Target, the FHIPEP family protein of Escherichia coli: MKYPDLLKEILRYITVQRISEVIQRLILERISVRNMRLVMEALALWSPREKDIITLVEHVRGALGRYICHKFSYSGEIKAIVISPEIEDRIRDGVRPTAGGTFLNLDASEAEMILDNFKLALSGINIPIKDIILLGSVDIRRFIKKLIESSYRDLEVLSYGELTENVPVNILKTI

Starting minibinder: SKFEDLDFDFNGDLTDDDFRALALELSDDDPDEGGDDFFRKVIRGSKGGEKNLIRLIEVMLEEEDEEERRR

In silico complex, binder last:
Amino acid sequence: MKYPDLLKEILRYITVQRISEVIQRLILERISVRNMRLVMEALALWSPREKDIITLVEHVRGALGRYICHKFSYSGEIKAIVISPEIEDRIRDGVRPTAGGTFLNLDASEAEMILDNFKLALSGINIPIKDIILLGSVDIRRFIKKLIESSYRDLEVLSYGELTENVPVNILKTI
Amino acid sequence: SKFEDLDFDFNGDLTDDDFRALALELSDDDPDEGGDDFFRKVIRGSKGGEKNLIRLIEVMLEEEDEEERRR
């Protein structure tokens, strides 16, 4: 199959600007775009029905799940800290749509309490932070990353939509 | 970062060799934190950014097709 036909089809449903934003957001989170065909195929599938750029990126990440799981596996498994539904709901309640976009706006004391839970969980783990991930729901994965990035830059966040059955998940803790 | 080692002429037109070099760095299994800044400068911030993105995508797809044909 020739790439000009694939690119022509994608450009019927998505602008070059939106393709650029998707790729930039993947690179920002250190996700390889080596399999550009898979990225473009995911964009062709989801762009007609998904107008929100954040959700579109999460779909593309899901399509890259095999490569993402491989990148974040160590010794044949993903080592994960799971985020409880209670903490996810607190984060979800802090998500605010504005004219400038959707962002996380948590009360400072609540953000600190959540970050203290992360700190406590991490202090009991003898694995380097770069070798573990946080695992959370697809709709708030980006906001979880936003919450922790100033304190834990090397701690990556995956969603359940990015997991594949080929890589076992070792749950180290739930917070 | 790997992107800081790239020697792009941001004042001139990018060549196909420039796009192949960028494609190689973006195809790294572990792109570093500098990749976002370089992508933004080369593709979104440079003159002709939409053409640059289209050309980059074409180069990356060509590399994949060539790899598949070598079987």

All structures and outcomes described here were computed, not measured.

## Trial 1

With proline in place of Asp28 and glycine in place of Glu33, the binder was predicted to perform on par with the starting design, which was retained. Pro28 traded a backbone hydrogen bond to target Ser32 for packing against target Arg30 and Ser32, perhaps an even exchange. Binder Glu33 had only grazed the target, so glycine gave up little.

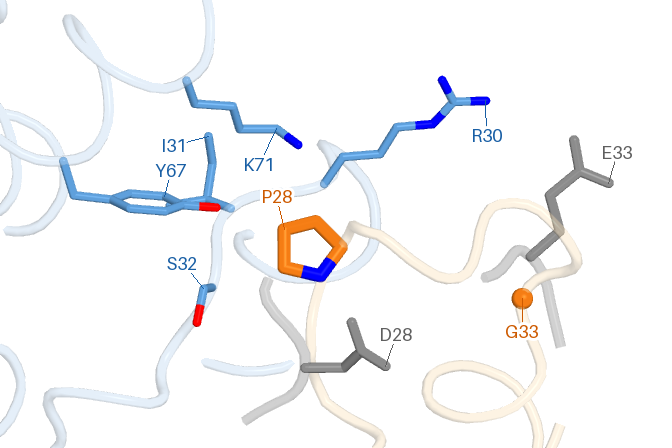
Proline in place of Asp28 and glycine in place of Glu33 (old side chains gray, new orange), with the old binder overlaid on the new pose and target Arg30, Ile31, Ser32, Tyr67 and Lys71 in blue. Here and below, any dashes link polar atoms that lie close in one sampled model; some don't hold up in repeat predictions, and the text doesn't count them.

## Trial 2

For alanine in place of Asp29 and histidine in place of Phe39, the model expected binding to fall relative to the starting design. Binder Phe39 had covered target Ser20, Ile23, Gln24 and Ile27, whereas histidine reached only Ile27, possibly being too polar for this patch. Ala29 made no lasting contact, and binder Asp30 lost its salt bridges to target Arg30 and Lys71.

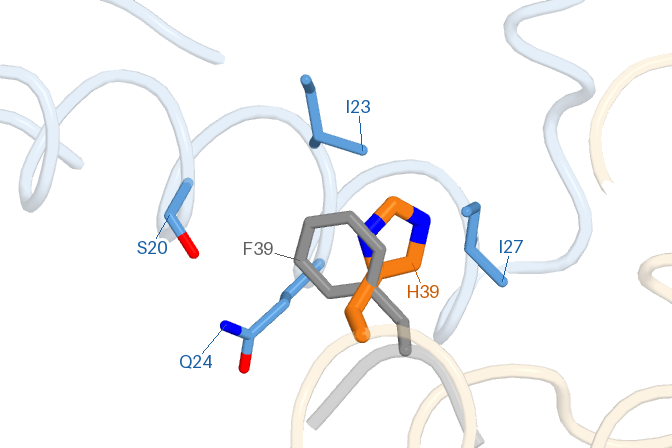
Histidine in place of Phe39, with target Ser20, Ile23, Gln24 and Ile27.

## Trial 3

According to the prediction, a variant with methionine in place of Ser27, asparagine in place of Gly45 and glutamine in place of Glu64 bound far better than the starting design. Met27, in the binder's second helix, added backbone hydrogen bonds to target Ser32 and Arg34. Gln64, in its fourth helix, kept the bonds to the backbone of target Met36 and Arg37 and added one to Asn35. Both may have secured the target's loop, while binder Asn45 stayed off the interface, but no edit was tested alone. All three were carried forward.

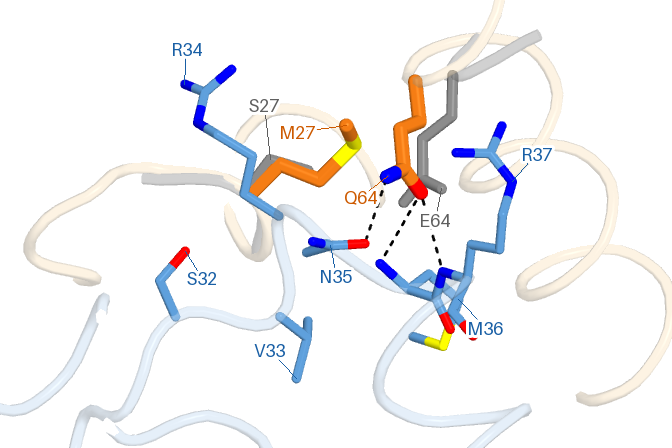
Methionine in place of Ser27 and glutamine in place of Glu64, with target Ser32 through Arg37.

## Trial 4

Given glutamate in place of Leu26 and arginine in place of Glu68, the binder was expected to bind far less strongly than the best design so far. Position 26 lost its packing against target Ile27 and its backbone hydrogen bond with target Val33. At position 68, a salt bridge to target Arg37 became a close approach of like charges. Either change could explain the decline.

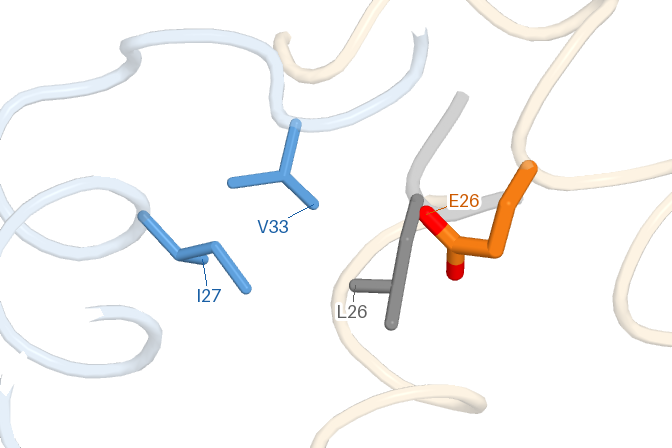
Glutamate in place of Leu26, with target Ile27 and Val33.

## Trial 5

With aspartate in place of Glu33 and alanine in place of Asp36, the binder's predicted affinity was lower than that of the best design so far. The shorter Asp33 kept a salt bridge to target Arg153 but no longer lay against target Arg30. Ala36 gained contact with target Ile27 while binder Leu26 and Phe39 lost theirs, suggesting an unfavorable shift in packing.

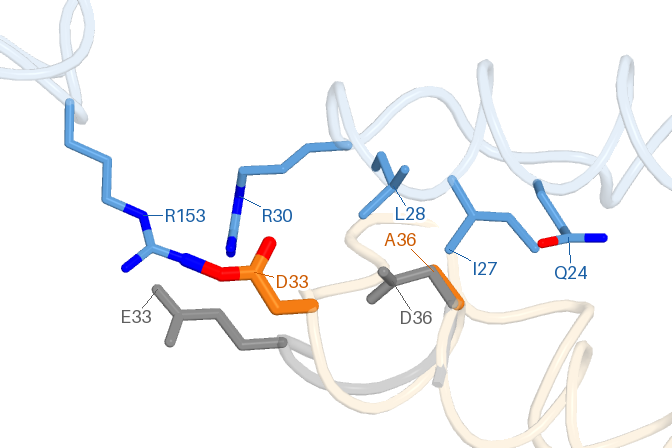
Aspartate in place of Glu33 and alanine in place of Asp36, with target Gln24, Ile27, Leu28, Arg30 and Arg153.

## Trial 6

Leucine in place of Phe39 and lysine in place of Arg44 were modeled together, and they enhanced predicted binding over the best design so far. Leu39, in the binder's third helix, touched only target Ile23 and Gln24, and neither residue at position 44 engaged the target. The smaller hydrophobic side chain may have let the neighboring loop settle, since binder Pro31 now met target Ile27 and binder Asp30 rested against target Lys71. Both edits were carried forward.

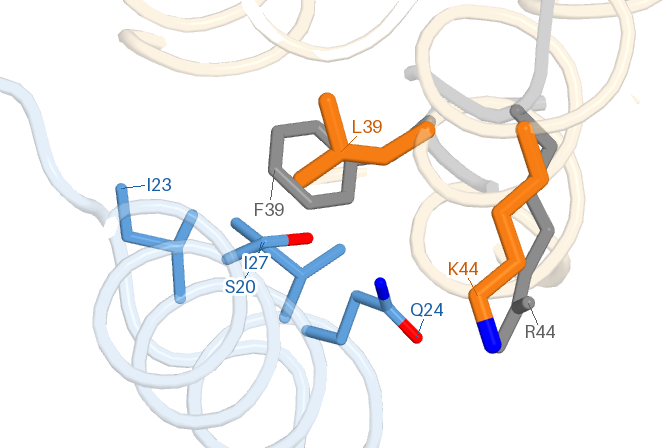
Leucine in place of Phe39 and lysine in place of Arg44, with target Ser20, Ile23, Gln24 and Ile27.

## Trial 7

A binder with asparagine in place of Asp29, alanine in place of Leu61 and histidine in place of Glu68 was predicted to perform worse than the best design so far. Asn29 reduced a salt bridge with target Arg34 to a hydrogen bond, and His68 forfeited the bridge to target Arg37. Ala61 still touched target Tyr3 but fell short of Met36 and Arg37. Lost charge pairing and lost bulk may both have contributed.

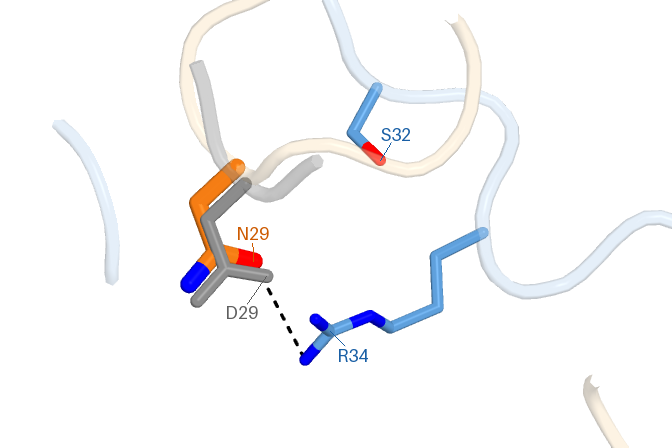
Asparagine in place of Asp29, with target Ser32 and Arg34.

## Trial 8

For tryptophan in place of Asp32 and leucine in place of Met60, the model expected binding to fall below that of the best design so far. Binder position 32 still only brushed target Arg30, and position 60 still sat against target Val33 and Met36. Binder Glu58 lost touch with target Leu7, but the contacts offered no clear explanation.

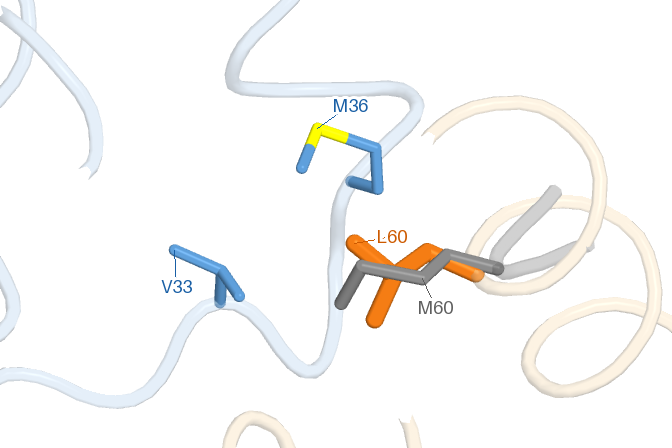
Leucine in place of Met60, with target Val33 and Met36.

## Trial 9

According to the prediction, a binder with glutamate in place of Leu26, glutamate in place of Asp36 and leucine in place of Ile57 bound far worse than the best design so far. Position 26 again left target Ile27, and binder Met27 and Asp28 lost their backbone bonds to target Ser32. Position 36 moved from target Gln24 and Leu28 to Ile27, while Leu57 exchanged target Leu7 and Ile23 for Met36. The resemblance to trial 4 implicated Glu26 without isolating it.

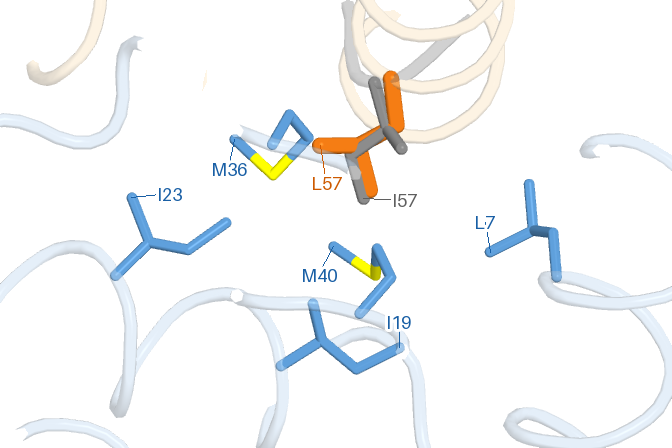
Leucine in place of Ile57, with target Leu7, Ile19, Ile23, Met36 and Met40.

## Trial 10

Given leucine in place of Glu50 and lysine in place of Glu68, the binder was expected to bind far less strongly than the best design so far. Leu50 stayed against target Val16 and also reached Gln17, but Lys68 lost the salt bridge to target Arg37. The charge reversal seemed the likelier cause.

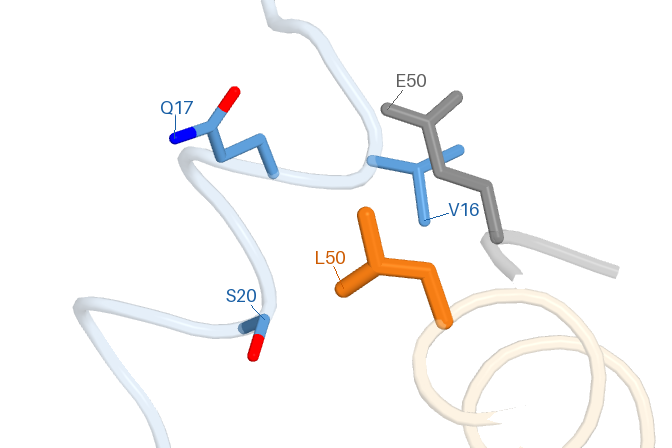
Leucine in place of Glu50, with target Val16, Gln17 and Ser20.

## Trial 11

With glutamine in place of Leu26, asparagine in place of Asp29 and serine in place of Glu62, the binder's computed affinity was far lower than that of the best design so far. Gln26 lost target Ile27, Asn29 held target Arg34 by a backbone hydrogen bond instead of a salt bridge, and Ser62 scarcely reached target Tyr3. As glutamine is neutral, the trouble at position 26 probably went beyond charge.

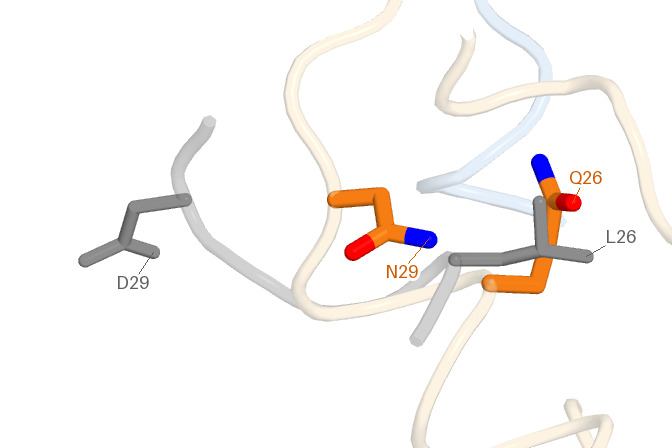
Glutamine in place of Leu26 and asparagine in place of Asp29, with the old binder overlaid on the new pose.

## Trial 12

Alanine in place of Leu26, glutamate in place of Asp28 and methionine in place of Leu39 were modeled together, and they greatly impaired predicted binding relative to the best design so far. Binder Ala26 missed target Ile27, Glu28 lacked the backbone bond to target Ser32, and Met39 left target Ile23 and Gln24 for Val33. Unedited neighbors also lost contacts, suggesting that the whole segment had shifted.

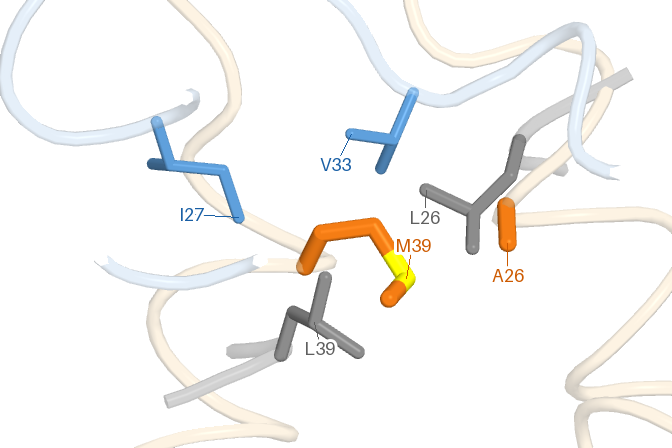
Alanine in place of Leu26 and methionine in place of Leu39, with the old binder overlaid on the new pose beside target Ile27 and Val33.

## Trial 13

A binder with isoleucine in place of Leu26 and glutamate in place of Asp29 was predicted to perform far worse than the best design so far. Although conservative, the edits removed packing against target Ile27 and the salt bridge to target Arg34, and nearby backbone bonds to target Ser32 disappeared too. Branching and length may therefore matter here alongside hydrophobicity and charge.

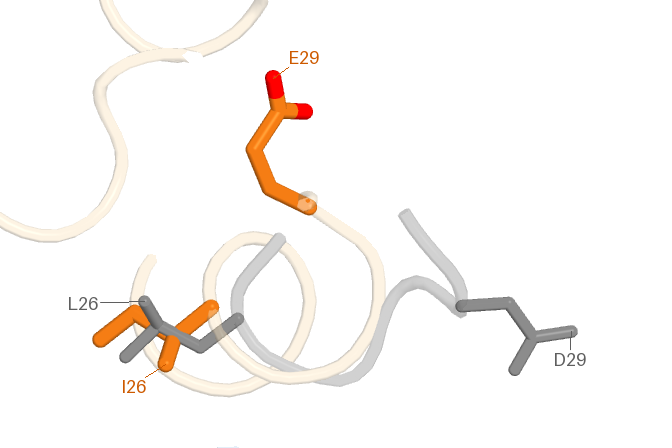
Isoleucine in place of Leu26 and glutamate in place of Asp29, with the old binder overlaid on the new pose.

## Trial 14

For asparagine in place of Met27, glutamate in place of Gln64 and aspartate in place of Glu67, the model expected binding to fall far below that of the best design so far. Binder Asn27 lacked the backbone bonds to target Ser32 and Arg34, and Glu64 kept only a bond to the backbone of target Arg37, undoing gains from trial 3. Binder Asp67, presumably too short, lost the salt bridge to target Arg34.

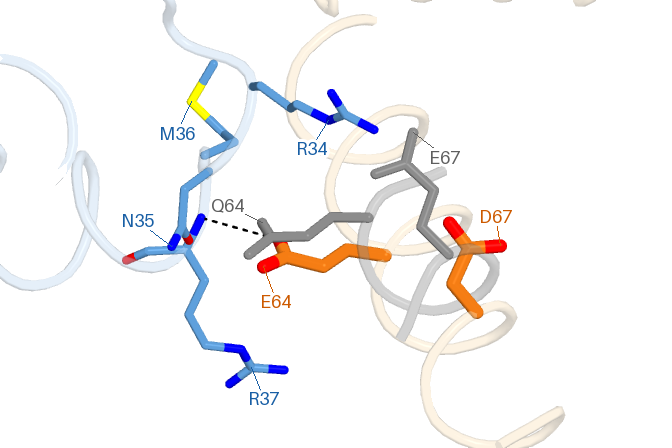
Glutamate in place of Gln64 and aspartate in place of Glu67, with target Arg34 through Arg37.

## Trial 15

According to the prediction, a binder with glutamine in place of Leu39 and phenylalanine in place of Glu62 bound far worse than the best design so far. Gln39 left target Ile23 and only skimmed Gln24, while Phe62 hardly met target Tyr3. As in trial 2, a polar residue at position 39 seemed ill suited to this partly hydrophobic surface.

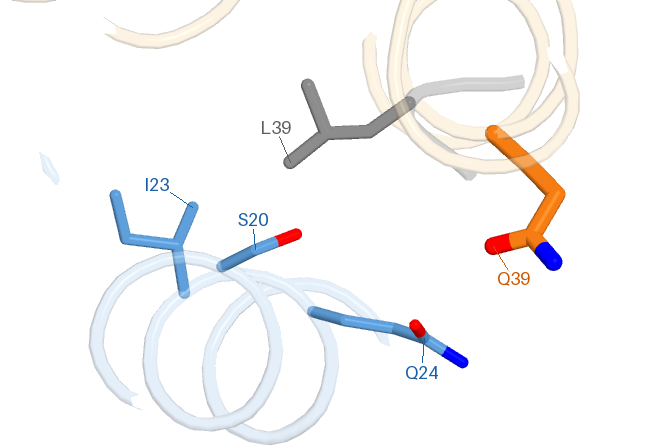
Glutamine in place of Leu39, with target Ser20, Ile23 and Gln24.

## Final design

The best design overall came from trial 6. It carried Met27, Leu39, Lys44, Asn45 and Gln64, had a confidently modeled interface, and was predicted to bind far better than the starting design.

Final sequence: SKFEDLDFDFNGDLTDDDFRALALELMDDDPDEGGDDFLRKVIKNSKGGEKNLIRLIEVMLEEQDEEERRR

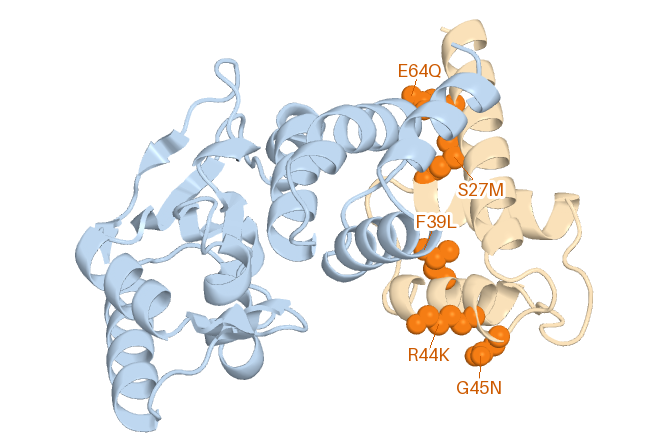
The final complex, with the target pale blue, the binder pale orange and side chains that differ from the start as orange spheres.

Because edits always came in groups, preferences at single positions remained inferences. The predictions favored a binder that followed the target from Arg30 to Arg37, with Met27, Asp28 and Pro31 supplying backbone hydrogen bonds and Gln64 a neutral amide. They also favored hydrophobic packing: binder Leu26 against target Ile27, Leu39 against target Ile23, and binder Leu53, Ile54, Ile57, Met60 and Leu61 across a surface including target Val16, Met36 and Met40. Acidic binder residues matched the surrounding positive charges, with Asp29 and Glu67 at target Arg34, Asp30 at target Arg30 and Lys71, and binder Asp65 and Glu68 at target Arg37.

The predictions disfavored binders that replaced Leu26, even with isoleucine, or put a polar residue or methionine at position 39. The same held for those that neutralized or lengthened Asp29, shortened Leu61 or Glu67, or removed or reversed the negative charge at position 68.